Scientist: The target is a response regulator from Flavobacteriaceae: MGKIAIIDDNLFFRKITFHLLKKTGVTEDNILMFENGKEAFEYIIKNIKNKNLLPELILLDLNMPIVTGWKFLSLFRIVNEKHNYNPQIYILTSSVDHKDISRAKSIHEVNGYLIKPIKTNDLNDLLKKSELKINVPE

The starting minibinder is: MSERERRRRALLELLRSGAIALREYLERINDPNDPEGREDDIRIAEETFAELLELVVKEMEEEEGEDGEEEEEQ

Folding the sequences together gives this model.
Amino acid sequence: MGKIAIIDDNLFFRKITFHLLKKTGVTEDNILMFENGKEAFEYIIKNIKNKNLLPELILLDLNMPIVTGWKFLSLFRIVNEKHNYNPQIYILTSSVDHKDISRAKSIHEVNGYLIKPIKTNDLNDLLKKSELKINVPE
Amino acid sequence: MSERERRRRALLELLRSGAIALREYLERINDPNDPEGREDDIRIAEETFAELLELVVKEMEEEEGEDGEEEEEQ
Repeated sequence: MGKIAIIDDNLFFRKITFHLLKKTGVTEDNILMFENGKEAFEYIIKNIKNKNLLPELILLDLNMPIVTGWKFLSLFRIVNEKHNYNPQIYILTSSVDHKDISRAKSIHEVNGYLIKPIKTNDLNDLLKKSELKINVPE
Repeated sequence: MSERERRRRALLELLRSGAIALREYLERINDPNDPEGREDDIRIAEETFAELLELVVKEMEEEEGEDGEEEEEQ
């Protein structure tokens, strides 16, 4: 029953991820899409007192204008500590830079690092590892 | 720069970045060990790019004198 957030400034990759999630059985009503970290952060703050509206899984791109994925993670840590909100966070990005990969591994809040484009099988594996019951709002 | 010029540039950038992303996607899903999965992924990519193109065309038609407010009311 949890929501999934896609945070990616690239419309094509954001829509690809959306359609792949639907293919795995996630209902459209449980998918949130944001084109940058600022938009996503504002949504989370607005709804911080209603946990049912918050994503339990976040797919986060690193290379975004305005608020990068790295900046989002640093801001997010503060919110998590203050509000006891601890979603699963997977980086899903085009970056193959070893510095980015090493940096992501050092961040406790990050549960994984996946290279775009994600395939159906990769997403199914991710959902299994997240241990979330996603897709059916019943 | 005018608001129309900013919007037109944003739409062109959307097309450019979408086309680049499509090319990257197609290059990376070419896995000879999973041909069935590849066909579904290709179909989704084609549908997604078609959605992007449709959005851009709709927005460009609104610049040509249509009121964009009709979309917001829908």

Colleague: All structures and binding effects here are computed from models, not measured.

Scientist: Would ordering Ile44 to Leu, in the binder's second helix, give me a better binder?

Colleague: The starting design has no reliable pose to show what Ile44 touches. The prediction is yes, so this becomes the parent sequence. Leu44 nestles against target Ile16, His19 and Leu20. Branching farther from the backbone probably suits this largely hydrophobic patch.

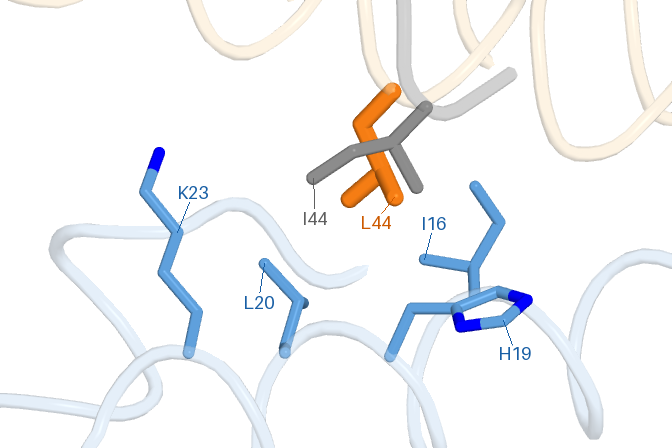
Ile44 to Leu near target Ile16, His19, Leu20 and Lys23, with the old side chain gray, the new orange and the target blue. Only one of the repeated predictions is pictured each time, with dashes for its possible hydrogen bonds; the text follows the consensus of the predictions, so the two can differ.

Scientist: Binder Asp41 hydrogen-bonds to target Thr120, including its backbone. Does Asp41 to Tyr leave binding intact?

Colleague: Yes, predicted binding improves, and we keep it. Tyr41 preserves that bonding and adds packing against target Leu20 and Lys119, so the ring seems to supply nonpolar surface without sacrificing polar contact. Binder Tyr25 also gains target Phe13, and binder Ile29 gains target Pro117.

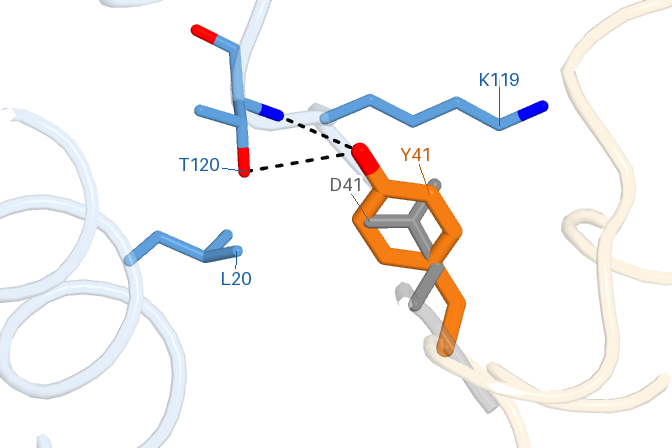
Asp41 to Tyr beside target Leu20, Lys119 and Thr120.

Scientist: What is the expected effect of Glu66 to Gly, late in the second helix, where there is no lasting target contact?

Colleague: Essentially none, so the parent sequence stays. Glycine makes no steady contact either.

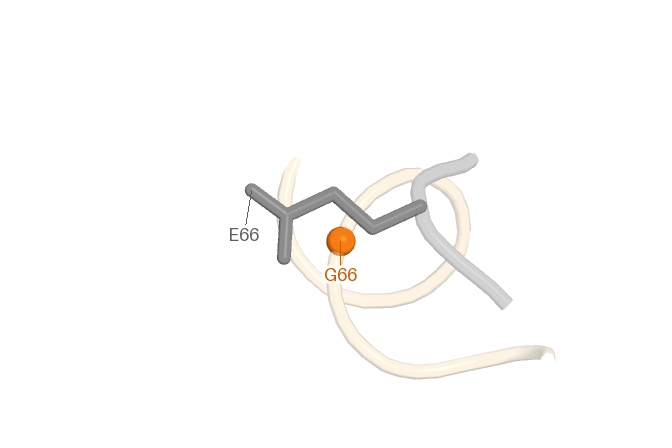
Glu66 to Gly, with the old binder overlaid on the new pose and no target residue nearby.

Scientist: In the first helix, Arg28 rests on target Pro117 and hydrogen-bonds to the backbone of target Lys116. Would Arg28 to Glu be a better binder?

Colleague: No, it is predicted to be far worse. Glu28 still meets the proline, but the hydrogen bond is gone. The charge reversal may matter most, since a carboxylate is a poor neighbor for backbone carbonyl oxygens.

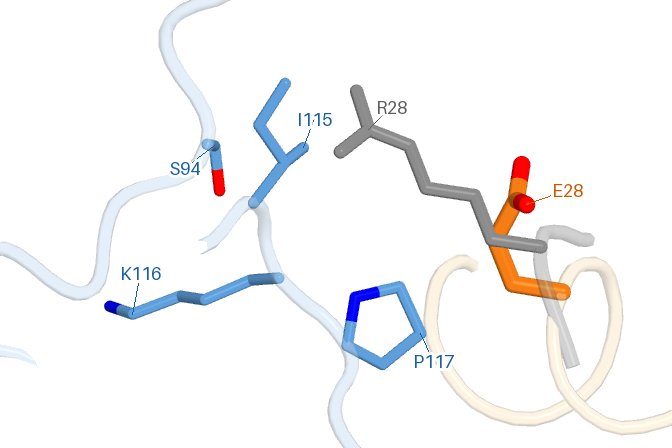
Arg28 to Glu near target Ser94, Ile115, Lys116 and Pro117.

Scientist: Does binding survive Leu44 to Ser, given that the leucine covers target Ile16, His19 and Leu20?

Colleague: No, predicted binding suffers badly, and the mutant has no dependable pose. Serine is probably too small and polar for that patch.

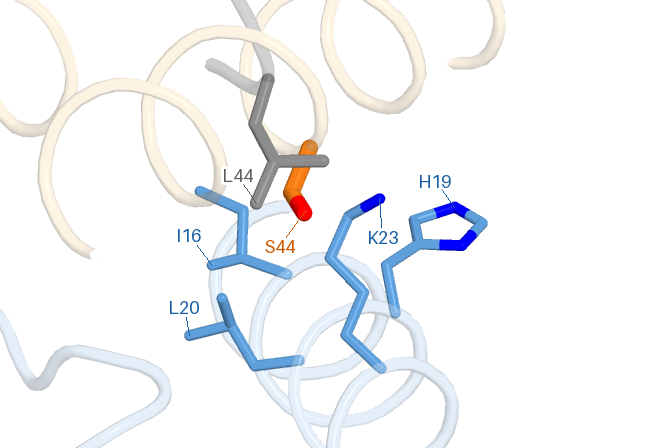
Leu44 to Ser opposite target Ile16, His19, Leu20 and Lys23.

Scientist: Leu14, in the first helix, lies against target Leu11. What should I expect from Leu14 to Arg?

Colleague: Expect much weaker binding. The models no longer settle on a pose, perhaps because a long, charged side chain disrupts a hydrophobic contact.

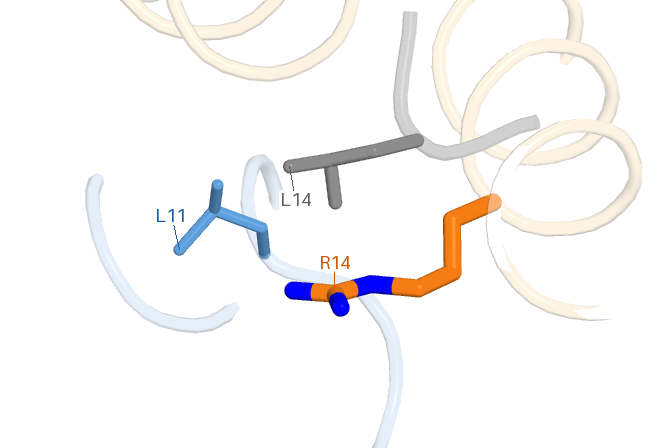
Leu14 to Arg beside target Leu11.

Scientist: Binder Leu55 only grazes that same target leucine. Is Leu55 to Ile worth ordering?

Colleague: It is predicted to be equivalent, so we stay with the parent sequence. Ile55 brushes target Leu11 and Lys15, and such a peripheral site seems to accept either shape.

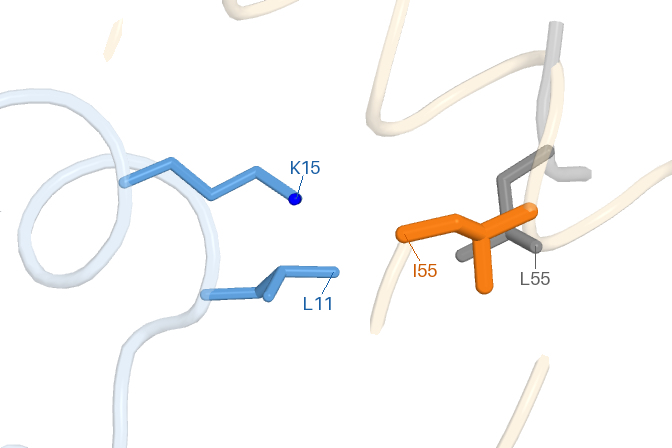
Leu55 to Ile near target Leu11 and Lys15.

Scientist: Binder Ala45 lightly touches target Phe12 and Ile16. Does Ala45 to Thr preserve binding?

Colleague: No, modelled binding drops sharply, with no reliable pose. Light contact need not mean spare room: threonine may crowd the site, and it favors helices less than alanine does.

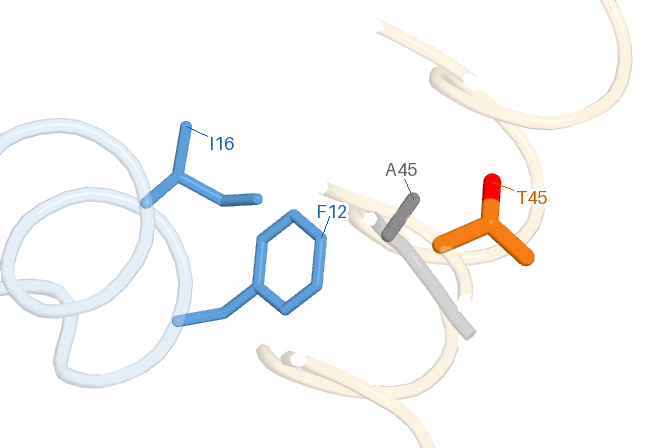
Ala45 to Thr, overlaid on the earlier pose, with target Phe12 and Ile16.

Scientist: What is expected from Asp31 to Gln in the loop together with Arg38 to Thr in the second helix? Neither old residue has a steady target contact.

Colleague: Enhanced binding is expected, and both join the parent sequence. Gln31 stays clear of the target, while Thr38 just reaches target Lys119. That hardly explains the gain, and neither mutation can take the credit alone.

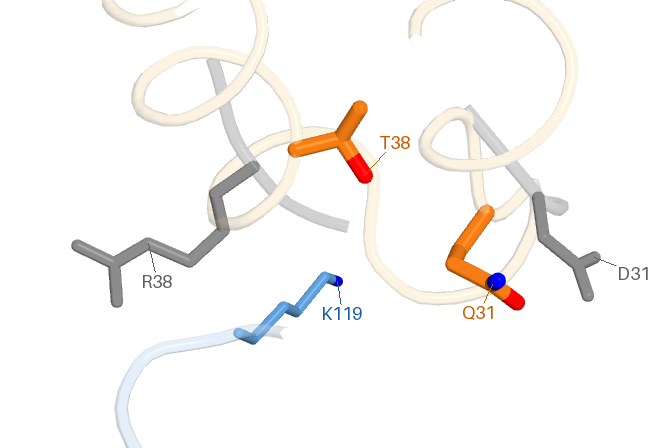
Asp31 to Gln and Arg38 to Thr, with target Lys119.

Scientist: Would Leu44 to Trp give me a better binder than leucine does against target Ile16, His19 and Leu20?

Colleague: No, the prediction is much worse, without a trustworthy pose. The indole is probably too bulky. With isoleucine and serine also faring poorly, this site appears to select for shape as well as hydrophobicity.

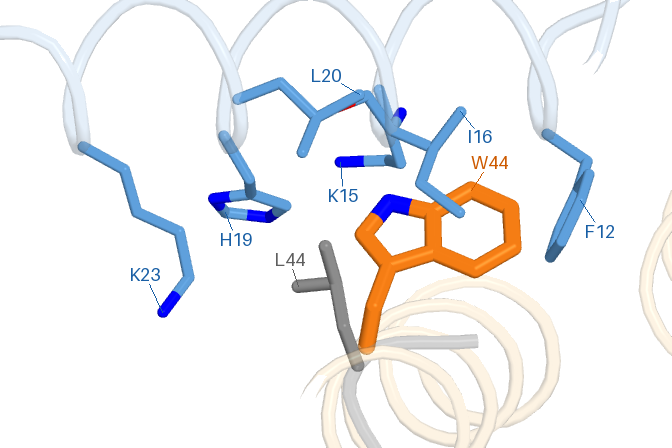
Leu44 to Trp, overlaid on the earlier pose, near target Ile16, His19, Leu20 and Lys23.

Scientist: In the first helix, Ser17 has a backbone hydrogen bond with target Asn10, and Ile29 sits against target Pro117 and Lys119. Does Ser17 to Asn plus Ile29 to Met leave binding intact?

Colleague: No, it impairs predicted binding. Asn17 only skims target Asn10, while Met29 keeps the packing. Binder Glu51 gains target Lys15, but hydrogen bonds vanish from binder Glu24 to target Ser94 and from binder Tyr41 to target Thr120. The binder may shift slightly, though this mutant cannot tell us which mutation is responsible.

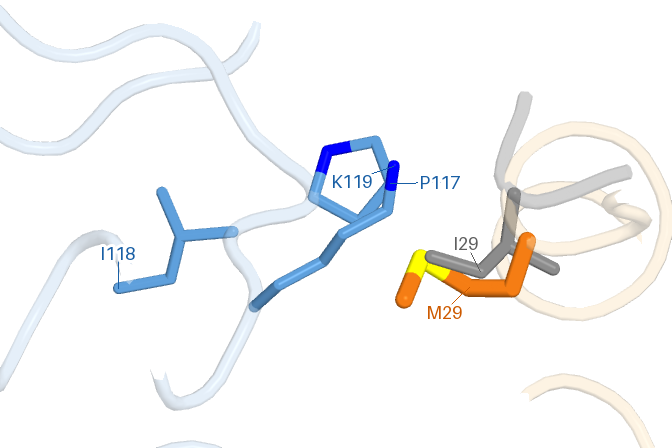
Ile29 to Met beside target Pro117, Ile118 and Lys119.

Scientist: What should Leu26 to Val with Arg28 to Lys do? Leu26 has no regular target contact, and Arg28 has its proline contact and its bond to the target's Lys116 backbone.

Colleague: The pair is expected to enhance binding, and we carry both forward. Val26 stays off the target, and Lys28 keeps target Pro117 without the hydrogen bond. Binder Leu44 gains target Lys23 and binder Glu51 gains target Lys15, while binder Tyr25 loses target Phe13. The credit cannot be divided, but that bond looks dispensable, which suggests glutamate's problem at 28 is its charge.

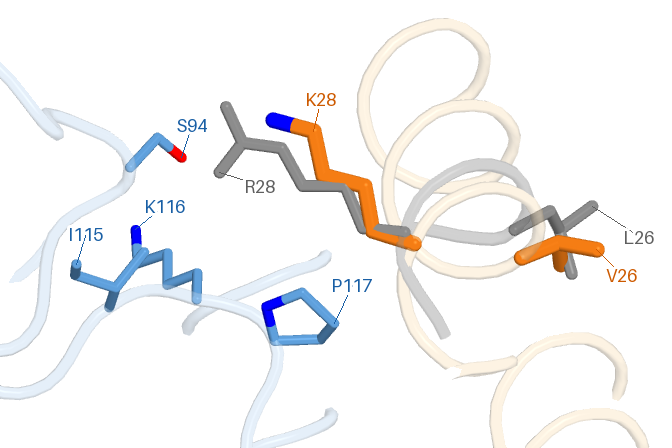
Arg28 to Lys and Leu26 to Val, with target Ser94, Ile115, Lys116 and Pro117.

Scientist: Binder Leu22 contacts target Phe12. Binder Ile29 contacts target Pro117 and Lys119, with a backbone hydrogen bond to that lysine. Would Leu22 to His plus Ile29 to Leu be an improvement?

Colleague: No, a worse binder is predicted. His22 still meets the phenylalanine, but Leu29 retains only the proline. Binder Glu36 loses its hydrogen bond to target Asn121, and binder Leu44 loses target Lys23. Either mutation could contribute.

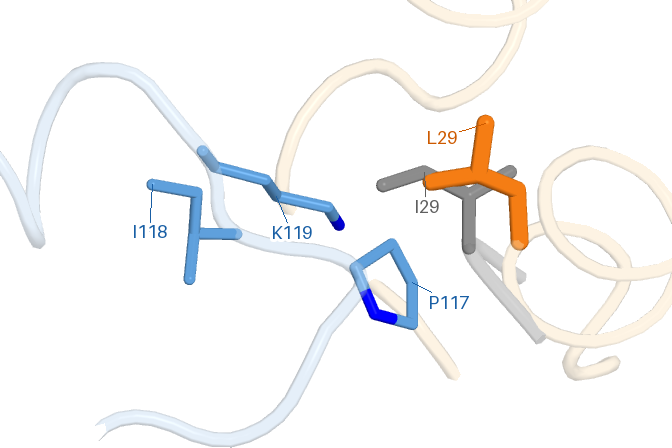
Ile29 to Leu near target Pro117, Ile118 and Lys119.

Scientist: Does binding hold with only Ile29 to Leu, at that same proline and lysine?

Colleague: No, predicted binding is far weaker. Leu29 again loses target Lys119. Binder Glu36 loses its packing on that lysine and its bond to target Asn121, and binder Glu51 loses target Lys15, although binder Tyr25 regains target Phe13. Isoleucine's branching near the backbone may position the binder's adjoining loop against the target.

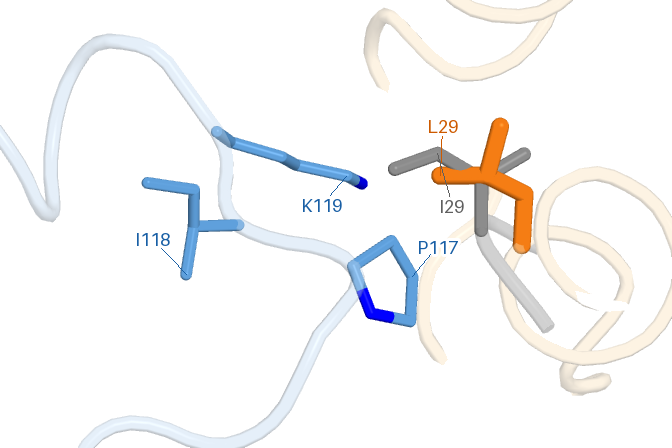
Ile29 to Leu alone, facing target Pro117, Ile118 and Lys119.

Scientist: What is expected if Ile29 to Leu comes with Asn30 to Arg, at a loop position with no steady target contact?

Colleague: Diminished binding is expected. Arg30 finds no lasting partner, and the contacts change just as with Leu29 alone. They don't explain why this decline is milder.

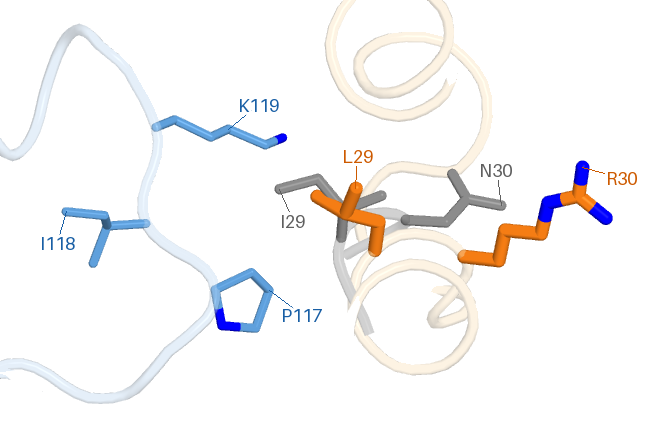
Ile29 to Leu and Asn30 to Arg, with target Pro117, Ile118 and Lys119.

Scientist: Should I order Ser17 to Gln with Leu44 to His? The serine bonds to target Asn10, and the leucine now spans target Ile16, His19, Leu20 and Lys23.

Colleague: No, the mutant is predicted to be far worse and has no convincing pose. I suspect the polar ring at 44, given that site's intolerance, but Gln17 may contribute.

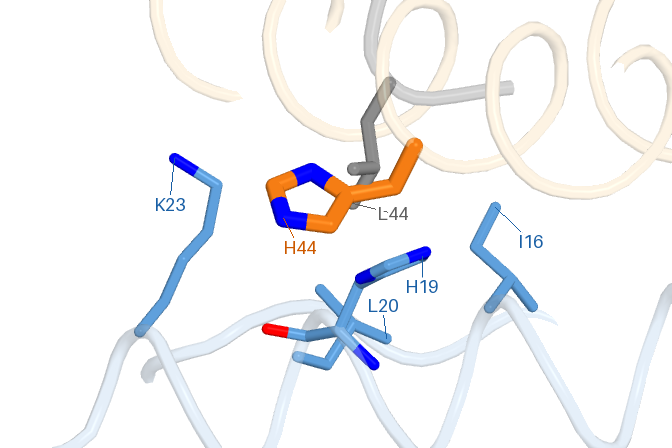
Leu44 to His, overlaid on the earlier pose, with target Ile16, His19, Leu20 and Lys23.

Scientist: Does Ser17 to Asn by itself, at that bond to target Asn10, leave binding intact?

Colleague: Yes, predicted binding is essentially untouched, and the parent sequence stays. Asn17 makes only glancing contact, and binder Glu51 loses target Lys15. The serine's bond seems optional. That points toward Met29 in the earlier pair, although the parent sequence has since changed.

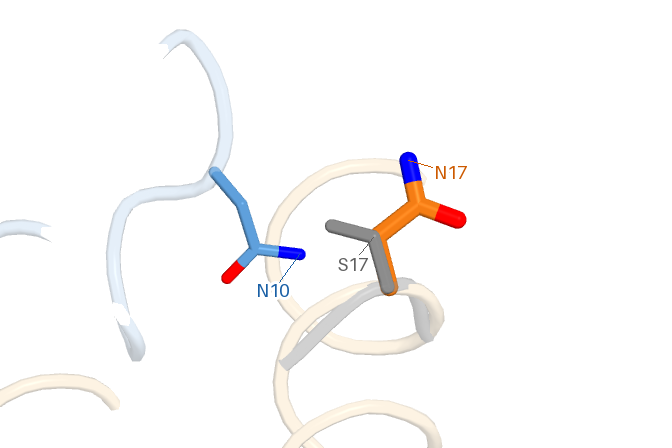
Ser17 to Asn beside target Asn10.

Scientist: What is the expected effect of Gly68 to Asp, near the binder's end and out of steady contact with the target?

Colleague: No real effect is expected, so we don't keep it. Asp68 also stays away from the interface.

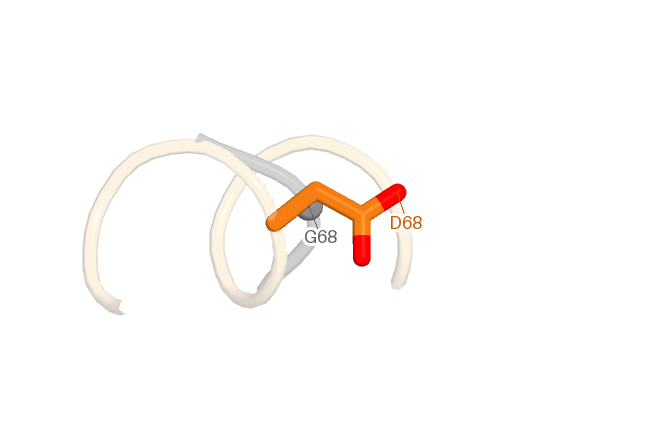
Gly68 to Asp, with no target residue close enough to show.

Scientist: Which design is best overall?

Colleague: The one combining Leu26 to Val, Arg28 to Lys, Asp31 to Gln, Arg38 to Thr, Asp41 to Tyr and Ile44 to Leu. It has a confident modelled interface and is predicted to bind far better than the start: MSERERRRRALLELLRSGAIALREYVEKINQPNDPEGTEDYIRLAEETFAELLELVVKEMEEEEGEDGEEEEEQ

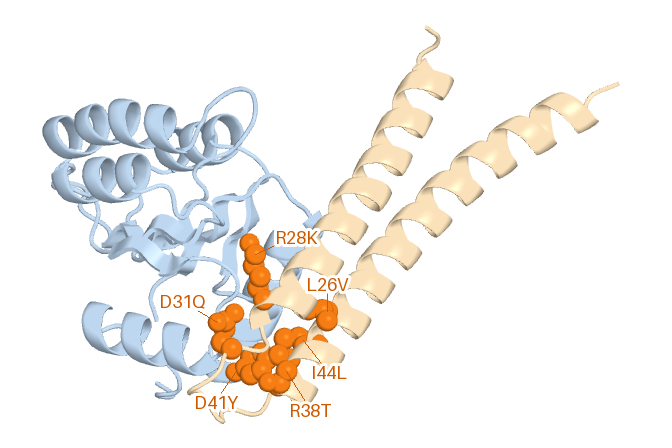
The final complex, with the target pale blue, the binder pale orange and side chains that differ from the start as orange spheres.

Scientist: So what does this target want from a binder?

Colleague: The predictions favor closely fitted hydrophobic side chains along the target's helix from Leu11 to Lys23. Binder position 44 prefers leucine and 45 prefers small alanine, while binder Ala21, Leu22, Tyr25, Thr48, Phe49 and Leu52 surround target Phe12.

Along target Pro117 to Asn121, they favor isoleucine at binder position 29, a positive side chain at 28, and tyrosine at 41 for both packing and hydrogen bonding. Binder Glu36 bonds to target Asn121, binder Glu24 bonds to target Ser94, and binder Glu51 forms a salt bridge with target Lys15, though no mutant tests these directly.

Binder positions 17, 55, 66 and 68 appear to tolerate some change. The predictions argue against arginine at 14, glutamate at 28, leucine at 29, threonine at 45, and small, polar or oversized replacements at 44.